Researcher: A tyrosine stands out among the mostly charged and polar residues of a helical site on our target, a bacterial rubrerythrin diiron-binding domain-containing protein.

The target sequence is: MKKDQLIEILYKALDSEEEANSHFYTYTIKSLKYYKWLSEDKKEKVKNIITRLRDDSQRHKNMIENLIQQVQESERNVF

The starting antibody Fv is: VH: EVTLKESGPALVKPTQTLTLTCTFSGFSGYFKYVNAGWIRQPPGKALEWLANINHRDRKYYNPSLKNRLTISKDTSKNQVVLTMTNMDPVDTATYYCARIRSSSFGVWGQGTMVTVSS VL: DIQMTQSPSSLSASVGDRVTITCLASEDIAYNLAWYQQKPGKAPKLLIYAGDTLQSGVPSRFSGSGSGTDYTLTISSLQPEDFATYYCQQYYGGLSTFGGGTKVEIK

Predicted complex (target, then binder):
Amino acid sequence: MKKDQLIEILYKALDSEEEANSHFYTYTIKSLKYYKWLSEDKKEKVKNIITRLRDDSQRHKNMIENLIQQVQESERNVF
Amino acid sequence: EVTLKESGPALVKPTQTLTLTCTFSGFSGYFKYVNAGWIRQPPGKALEWLANINHRDRKYYNPSLKNRLTISKDTSKNQVVLTMTNMDPVDTATYYCARIRSSSFGVWGQGTMVTVSS
Amino acid sequence: DIQMTQSPSSLSASVGDRVTITCLASEDIAYNLAWYQQKPGKAPKLLIYAGDTLQSGVPSRFSGSGSGTDYTLTISSLQPEDFATYYCQQYYGGLSTFGGGTKVEIK
Repeated sequence: MKKDQLIEILYKALDSEEEANSHFYTYTIKSLKYYKWLSEDKKEKVKNIITRLRDDSQRHKNMIENLIQQVQESERNVF
Repeated sequence: EVTLKESGPALVKPTQTLTLTCTFSGFSGYFKYVNAGWIRQPPGKALEWLANINHRDRKYYNPSLKNRLTISKDTSKNQVVLTMTNMDPVDTATYYCARIRSSSFGVWGQGTMVTVSS
Repeated sequence: DIQMTQSPSSLSASVGDRVTITCLASEDIAYNLAWYQQKPGKAPKLLIYAGDTLQSGVPSRFSGSGSGTDYTLTISSLQPEDFATYYCQQYYGGLSTFGGGTKVEIK
């Protein structure tokens, strides 16, 4: 795989993590208060699951950014 | 090692447009993927974020200033440019550019003082 | 807009003291928080990002903690070179807000 192809794949992965974090997880958590038909116990369980997924996504984003930096600084042109 | 240097006018008259340039030195990657931002600090006051530009050329602006700000990259010169219209004496500050990594400002320029007065 | 409330605005401490600085966000920022140190006449320096991740080259006496809306910077044993102003910064969703700063002075 050429260096440019790898960098582009890593940026696509980063964009996916950013999109999920800024739209799906946060929006879902903030909207739970409008779901009157869910019990408070179930709302809390859903919030905890989505919060954990959001936090994992942030860690993945940090890992991908570190990989991008390592690839860009590498003398290799093929991976 | 990457270094950043701000350049632009030290003195601007009210209503004029400020253009600041951030030049990257020692950068070994593809500049089109650079994430960078601008921050200002009035004398004796807190830091204030102005704008970011990311690796997809997506731009983010401080909502209170968005109508006055434009950020861009010049990949041929390894530069990030900030334009701020309709300058006022309250905009007197030190202006910093910074490189973004892991969504935070990891490398800062030395800053440039911009005074807005008649 | 996400508001950041940083406290205290200033504090006095002695070398060797444990120092704690807090930032409160007006809404959940999901660890999208950084801490900076700034000395007079100098640009800020990144200490901690992602809430708790130590920047390369930063001494281990600096640590970050917190989650949700509440974040804390701790200096476990204050050194002479740590007298500075400290800022938090939220960067959730691509927009950013700095806290008001905390000046750490020698007692």

How should I read the comparisons?

Modeller: Every structure and outcome here is a computed prediction, with no experimental measurement behind it. Numbering runs sequentially along each chain, and antibody residues are marked heavy or light.

Researcher: What happens with heavy Y33F+H55Y+R101G and light Y92D?

Modeller: The starting design has no reliable pose, so the old residues have no assignable contacts. The calculation disfavors this step. The variant cannot be placed reliably either, which leaves the result unexplained.

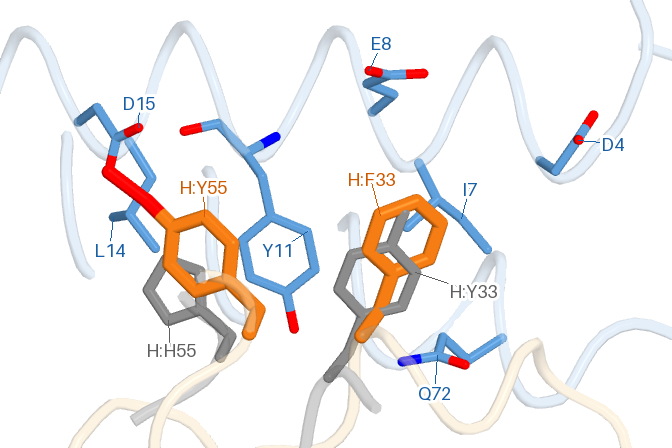
Heavy Y33F+H55Y near target Ile7, Tyr11 and Asp15, with old side chains gray, new ones orange and target residues blue. In every panel, a dashed line is a polar contact in that particular model; the discussion ignores those that don't recur across predictions.

Researcher: And light A30T+N32F, made from the start?

Modeller: Both positions lie in CDR-L1, with no known partners. The pair is expected to hurt and is dropped. It adds bulk, but the pose remains too uncertain to say where that bulk goes.

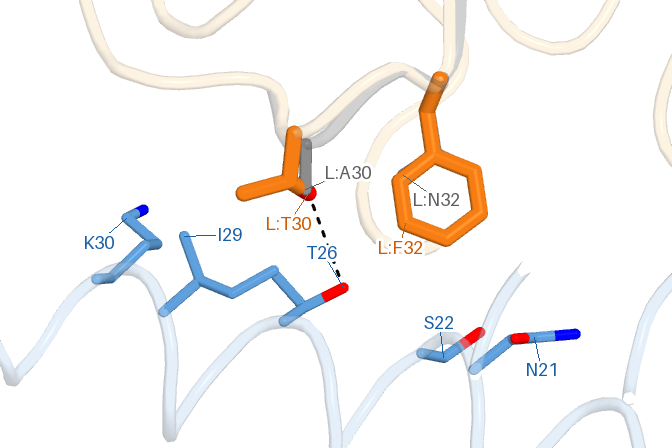
Light A30T+N32F near target Ser22, Thr26 and Ile29, with the old binder laid onto the new pose.

Researcher: What about heavy Y33V with light N32L?

Modeller: These sit in the first loop of each chain, again without established contacts. This step is also disfavored, so the start stands. No dependable pose emerges to suggest why.

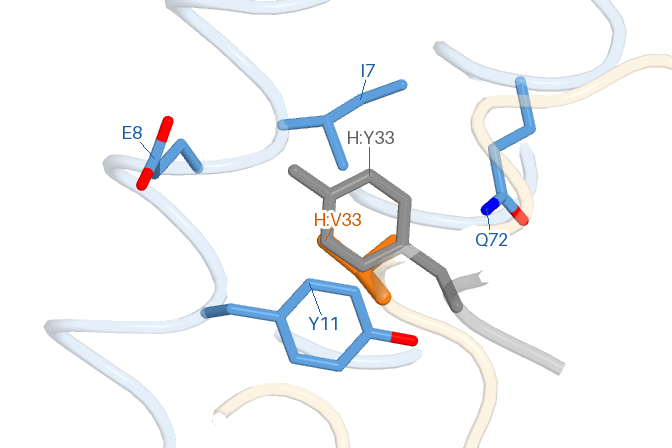
Heavy Y33V beside target Ile7, Glu8, Tyr11 and Gln72.

Researcher: How does heavy H55L+S102K+S103H with light A30D fare?

Modeller: It alters CDR-H2, CDR-H3 and CDR-L1, whose original contacts are unknown. The combination is expected to hurt and is set aside. The antibody's placement is still unresolved, so I cannot offer a cause.

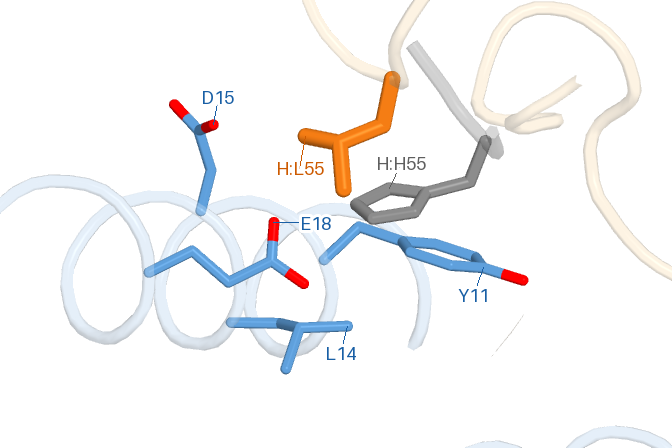
Heavy H55L beside target Tyr11, Leu14, Asp15 and Glu18.

Researcher: What does heavy H55Y with light Y31R do?

Modeller: Neither the CDR-H2 histidine nor the CDR-L1 tyrosine has a defined partner beforehand. The calculation favors this step, making it the best design so far. A credible pose appears, with heavy Tyr55 resting against target Tyr11, Leu14, Asp15 and Glu18 and hydrogen bonding to the side chain and backbone of Asp15. Light Arg31 forms a salt bridge with target Asp55.

Tyrosine plausibly suits this patch because its ring covers nonpolar surface while its hydroxyl serves a polar neighbor. Still, heavy H55Y was also in the disfavored first step, and neither substitution can take sole credit.

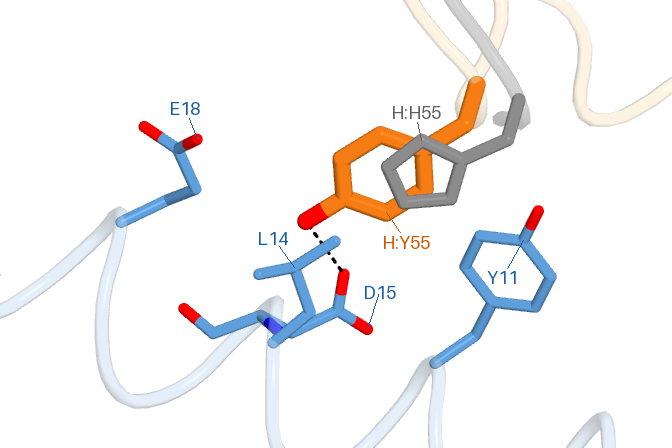
Heavy H55Y beside target Tyr11, Leu14, Asp15 and Glu18.

Researcher: Building on that, what about light R31H+Y49R?

Modeller: Light Arg31 pairs with target Asp55, and light Tyr49, in the framework, grazes target Asn62. The change is expected to hurt, so both stay. Neither new residue holds a contact, and heavy Ser102 loses its hydrogen bond to target Asn62. Heavy Arg58 gains salt bridges to target Asp15 and Glu19, which apparently do not offset the losses.

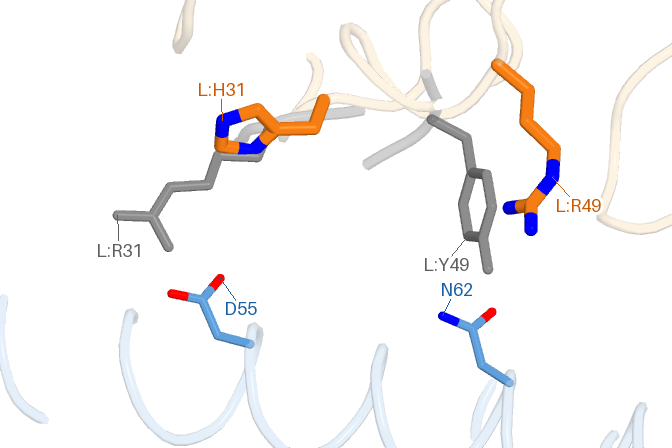
Light R31H+Y49R with target Asp55 and Asn62.

Researcher: And heavy Y33M with light D28Y+R31L+Y92W?

Modeller: Heavy Tyr33 lies against target Ile7 and Tyr11 and hydrogen bonds to Glu8. Light Asp28 brushes target Arg54, light Arg31 pairs with target Asp55, and light Tyr92 in CDR-L3 packs and hydrogen bonds at target Thr26. This set is strongly disfavored and discarded. The pose becomes unreliable, perhaps because several polar interactions are removed together.

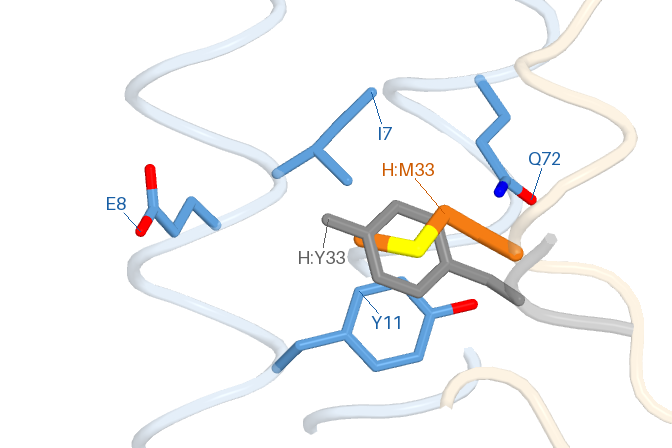
Heavy Y33M beside target Ile7, Glu8, Tyr11 and Gln72.

Researcher: What comes of heavy S28D with light A30S?

Modeller: Heavy Ser28 in CDR-H1 only skims target Glu73, while light Ala30 rests on target Arg54. The prediction is essentially unchanged, and the pair is not kept. Light Ser30 hydrogen bonds to target Asp55, and heavy Asp28 finds no lasting partner. Exchanging a small packing contact for a hydrogen bond may be an even trade.

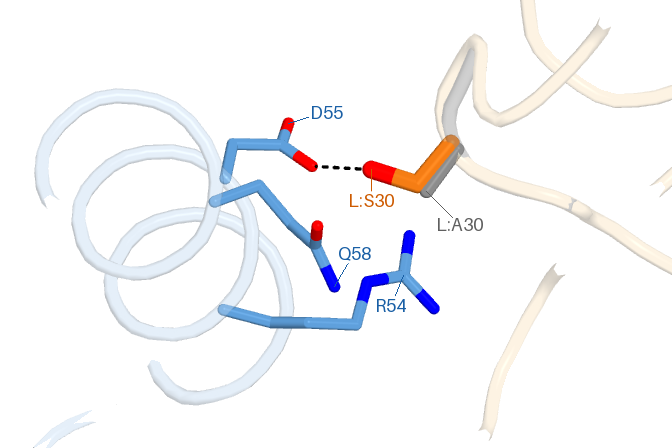
Light A30S near target Arg54, Asp55 and Gln58, with the old binder laid onto the new pose.

Researcher: How about heavy Y33F+R101V?

Modeller: Heavy Tyr33 has its ring on target Ile7 and Tyr11 and a hydrogen bond to Glu8. Heavy Arg101 in CDR-H3 hydrogen bonds to target Asn66 and Gln69. The calculation disfavors the pair, so it is dropped. Phenylalanine keeps the packing but lacks the hydroxyl, and valine scarcely reaches target Gln69.

The pose also shifts. Heavy Ser103 gains a hydrogen bond to target Glu65, but heavy Tyr55, Arg56 and Ser102 lose their respective links to the target's Asp15 backbone, Glu8 and Asn62. The cost probably spreads well beyond the substituted positions.

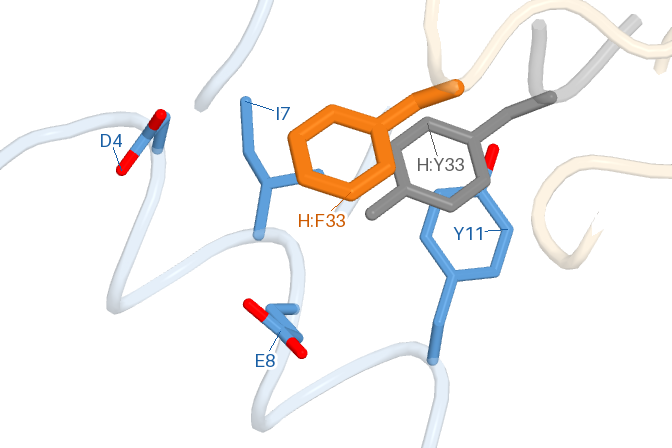
Heavy Y33F beside target Asp4, Ile7, Glu8 and Tyr11.

Researcher: What about heavy G29R+R101Q?

Modeller: Heavy Gly29 in CDR-H1 just reaches target Gln72, and heavy Arg101 bonds to target Asn66 and Gln69. This step is expected to help and becomes the best design so far. Heavy Arg29 forms a salt bridge with target Asp4, despite the nearby positive charge of Lys3, while heavy Gln101 has no stable contact. Heavy Tyr30 gains packing against target Lys3 and Gln72, and the backbone of light Ala30 bonds to target Gln58.

Meanwhile heavy Ser102 loses its bonds to target Asn62 and Glu65, and light Arg31 loses its salt bridge. Better seating of CDR-H1 may outweigh that, though the substitutions are not tested separately.

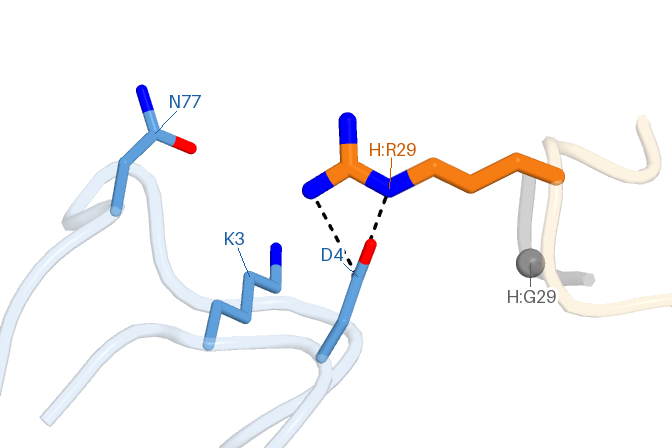
Heavy G29R near target Lys3, Asp4 and Asn77, with the old binder laid onto the new pose.

Researcher: From there, what does heavy N35Q+S102N do?

Modeller: Heavy Asn35 in CDR-H1 has no persistent contact, and heavy Ser102 lightly touches target Glu65. The calculation sees little difference, so the pair is not adopted. Heavy Gln35 and the backbone of heavy Asn102 hydrogen bond to target Glu65, and the new asparagine also packs and bonds at target Asn62. Light Ala30 loses its bond to target Gln58, which may cancel the gain.

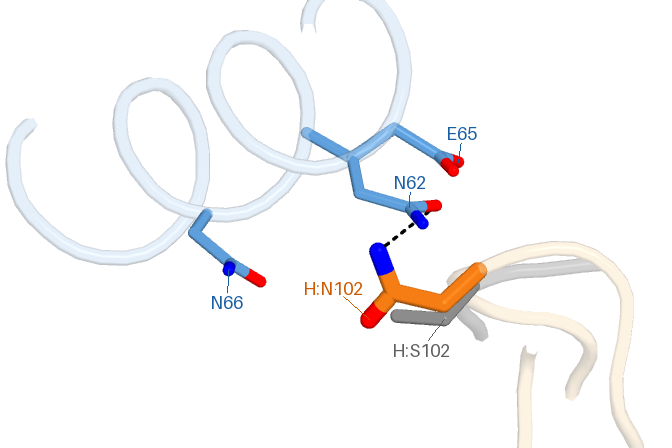
Heavy S102N beside target Asn62, Glu65 and Asn66.

Researcher: And heavy Y30K with light A30E?

Modeller: Heavy Tyr30 lies against target Lys3, Ile7 and Gln72 and hydrogen bonds to Asp4. Light Ala30 touches target Arg54 and bonds through its backbone to Gln58. These substitutions are expected to hurt badly and are rejected. No trustworthy pose remains. Losing the ring could be responsible, as could placing lysine near target Lys3 or glutamate near target Asp55.

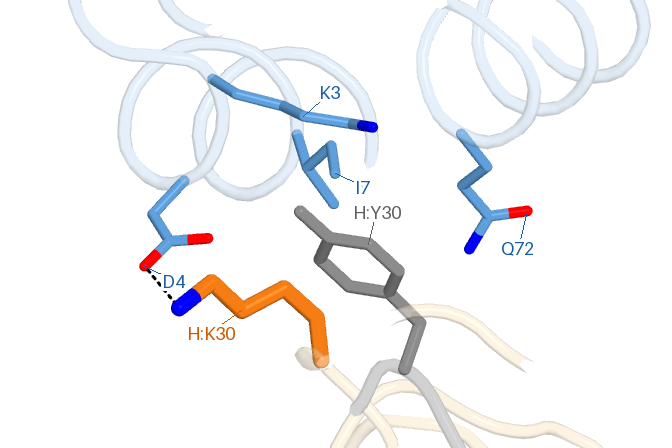
Heavy Y30K beside target Lys3, Asp4, Ile7 and Gln72.

Researcher: What happens with heavy N35Q+S102N and light A30S+Y91L?

Modeller: Heavy Asn35 and light Tyr91, in CDR-L3, have no regular partners. Heavy Ser102 grazes target Glu65, and light Ala30 meets target Arg54 and Gln58. The combination is favored by the calculation, and all of it carries forward.

Heavy Gln35 bonds to target Glu65, heavy Asn102 to target Asn62, Glu65 and Asn66, and heavy Gln101 to target Gln69. Amides both donate and accept hydrogen bonds, which likely suits this polar helix. Light Ser30 bonds to target Arg54 and Asp55, while light Leu91 holds no contact. Light Glu27 loses a salt bridge to target Lys30, and light Tyr92 its bond to target Thr26.

The heavy pair alone was neutral, so the light substitutions seem to tip the balance, though their shares cannot be separated.

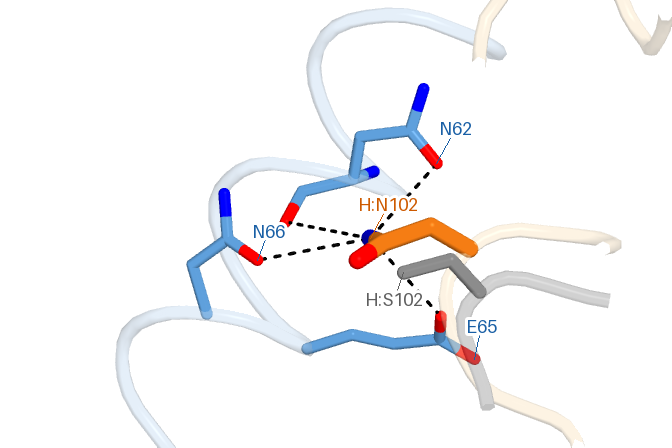
Heavy S102N with target Asn62, Glu65 and Asn66.

Researcher: How does heavy R29K with light Y49N compare?

Modeller: Heavy Arg29 pairs with target Asp4 close to Lys3, and light Tyr49 skims target Asn66. The step is expected to make no real difference and is not retained. Lysine preserves the salt bridge, suggesting that either positive side chain serves. Light Asn49 makes no lasting contact, but there was little to lose.

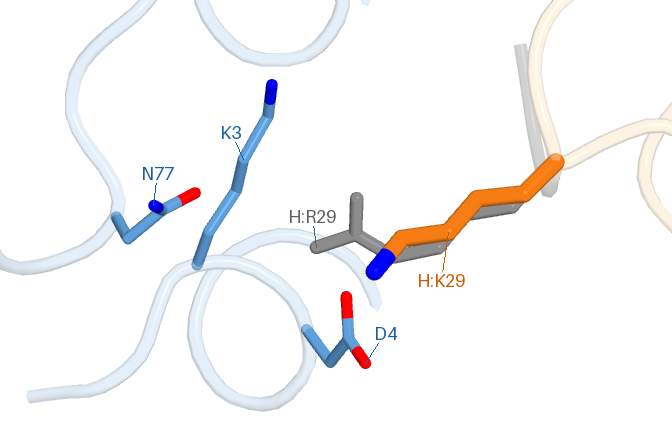
Heavy R29K beside target Lys3, Asp4 and Asn77.

Researcher: What about heavy S28Y+Y55K?

Modeller: Heavy Ser28 has no stable partner, whereas heavy Tyr55 covers target Tyr11 and Leu14 and bonds to Asp15. The calculation strongly disfavors this step, so the best design so far stands. Heavy Tyr28 finds no partner either. Heavy Lys55 touches target Leu14 and forms salt bridges with Asp15 and Glu18, but no longer covers Tyr11.

Heavy Tyr30 loses its packing on target Lys3, heavy Tyr33 trades target Ile7 for Glu8, and heavy Gln35 releases target Glu65, although light Tyr49 gains a bond to target Asn66. Matching charges seems a poor replacement for the ring's fit.

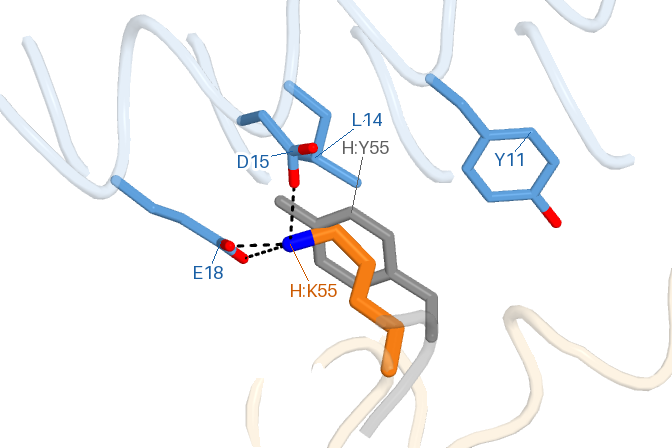
Heavy Y55K beside target Tyr11, Leu14, Asp15 and Glu18.

Researcher: And heavy Y33F+Y55P+Q101H+S103M?

Modeller: Heavy Tyr33 and Tyr55 together cover target Ile7, Tyr11 and Leu14, with the latter tyrosine bonding to target Asp15. Heavy Gln101 bonds to target Gln69, and heavy Ser103 brushes target Glu65. This set is expected to hurt severely and is dropped. The antibody can no longer be placed reliably. Proline removes the aromatic ring and may distort CDR-H2, but the other substitutions could contribute.

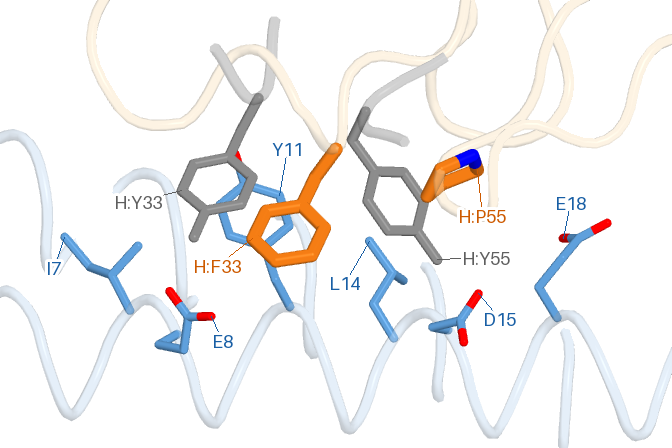
Heavy Y33F+Y55P near target Ile7, Tyr11, Leu14 and Asp15.

Researcher: Which design is best overall?

Modeller: It carries heavy G29R+N35Q+H55Y+R101Q+S102N and light A30S+Y31R+Y91L. The calculation strongly favors it over the start, with moderate confidence in the predicted interface.

Its sequence is: VH: EVTLKESGPALVKPTQTLTLTCTFSGFSRYFKYVQAGWIRQPPGKALEWLANINYRDRKYYNPSLKNRLTISKDTSKNQVVLTMTNMDPVDTATYYCARIQNSSFGVWGQGTMVTVSS VL: DIQMTQSPSSLSASVGDRVTITCLASEDISRNLAWYQQKPGKAPKLLIYAGDTLQSGVPSRFSGSGSGTDYTLTISSLQPEDFATYYCQQLYGGLSTFGGGTKVEIK

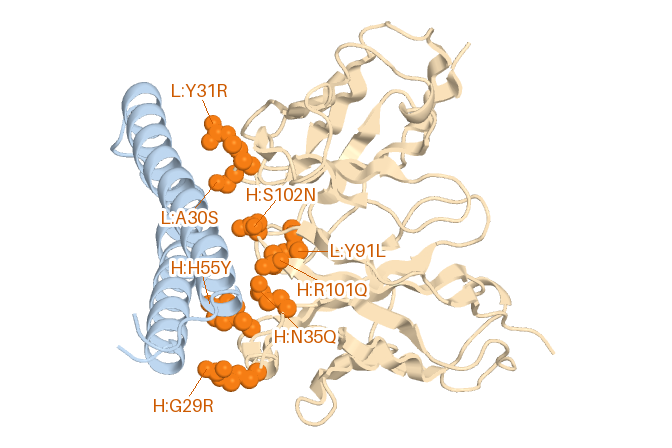
The whole final complex, with the target pale blue, the binder pale orange and side chains that differ from the start as orange spheres.

Researcher: So what does this target want from a binder?

Modeller: The predictions favor tyrosines at heavy 30, 33 and 55, covering the target's Ile7, Tyr11 and Leu14 strip and hydrogen bonding to its flanking Asp4 and Asp15. Positive side chains at heavy 29 and 56 meet those same aspartates. Amides at heavy 35, 101 and 102 suit target Asn62, Glu65, Asn66 and Gln69. Light Asp28, Ser30 and Asn32 supply a negative charge and small polar groups for target Arg54, Asp55 and Gln58.

The predictions argue against replacing those heavy tyrosines: every step that does so is disfavored, though always alongside other substitutions. They also argue against adding salt bridges or hydrogen bonds at the expense of existing packing, since a new contact can come with losses elsewhere in the interface.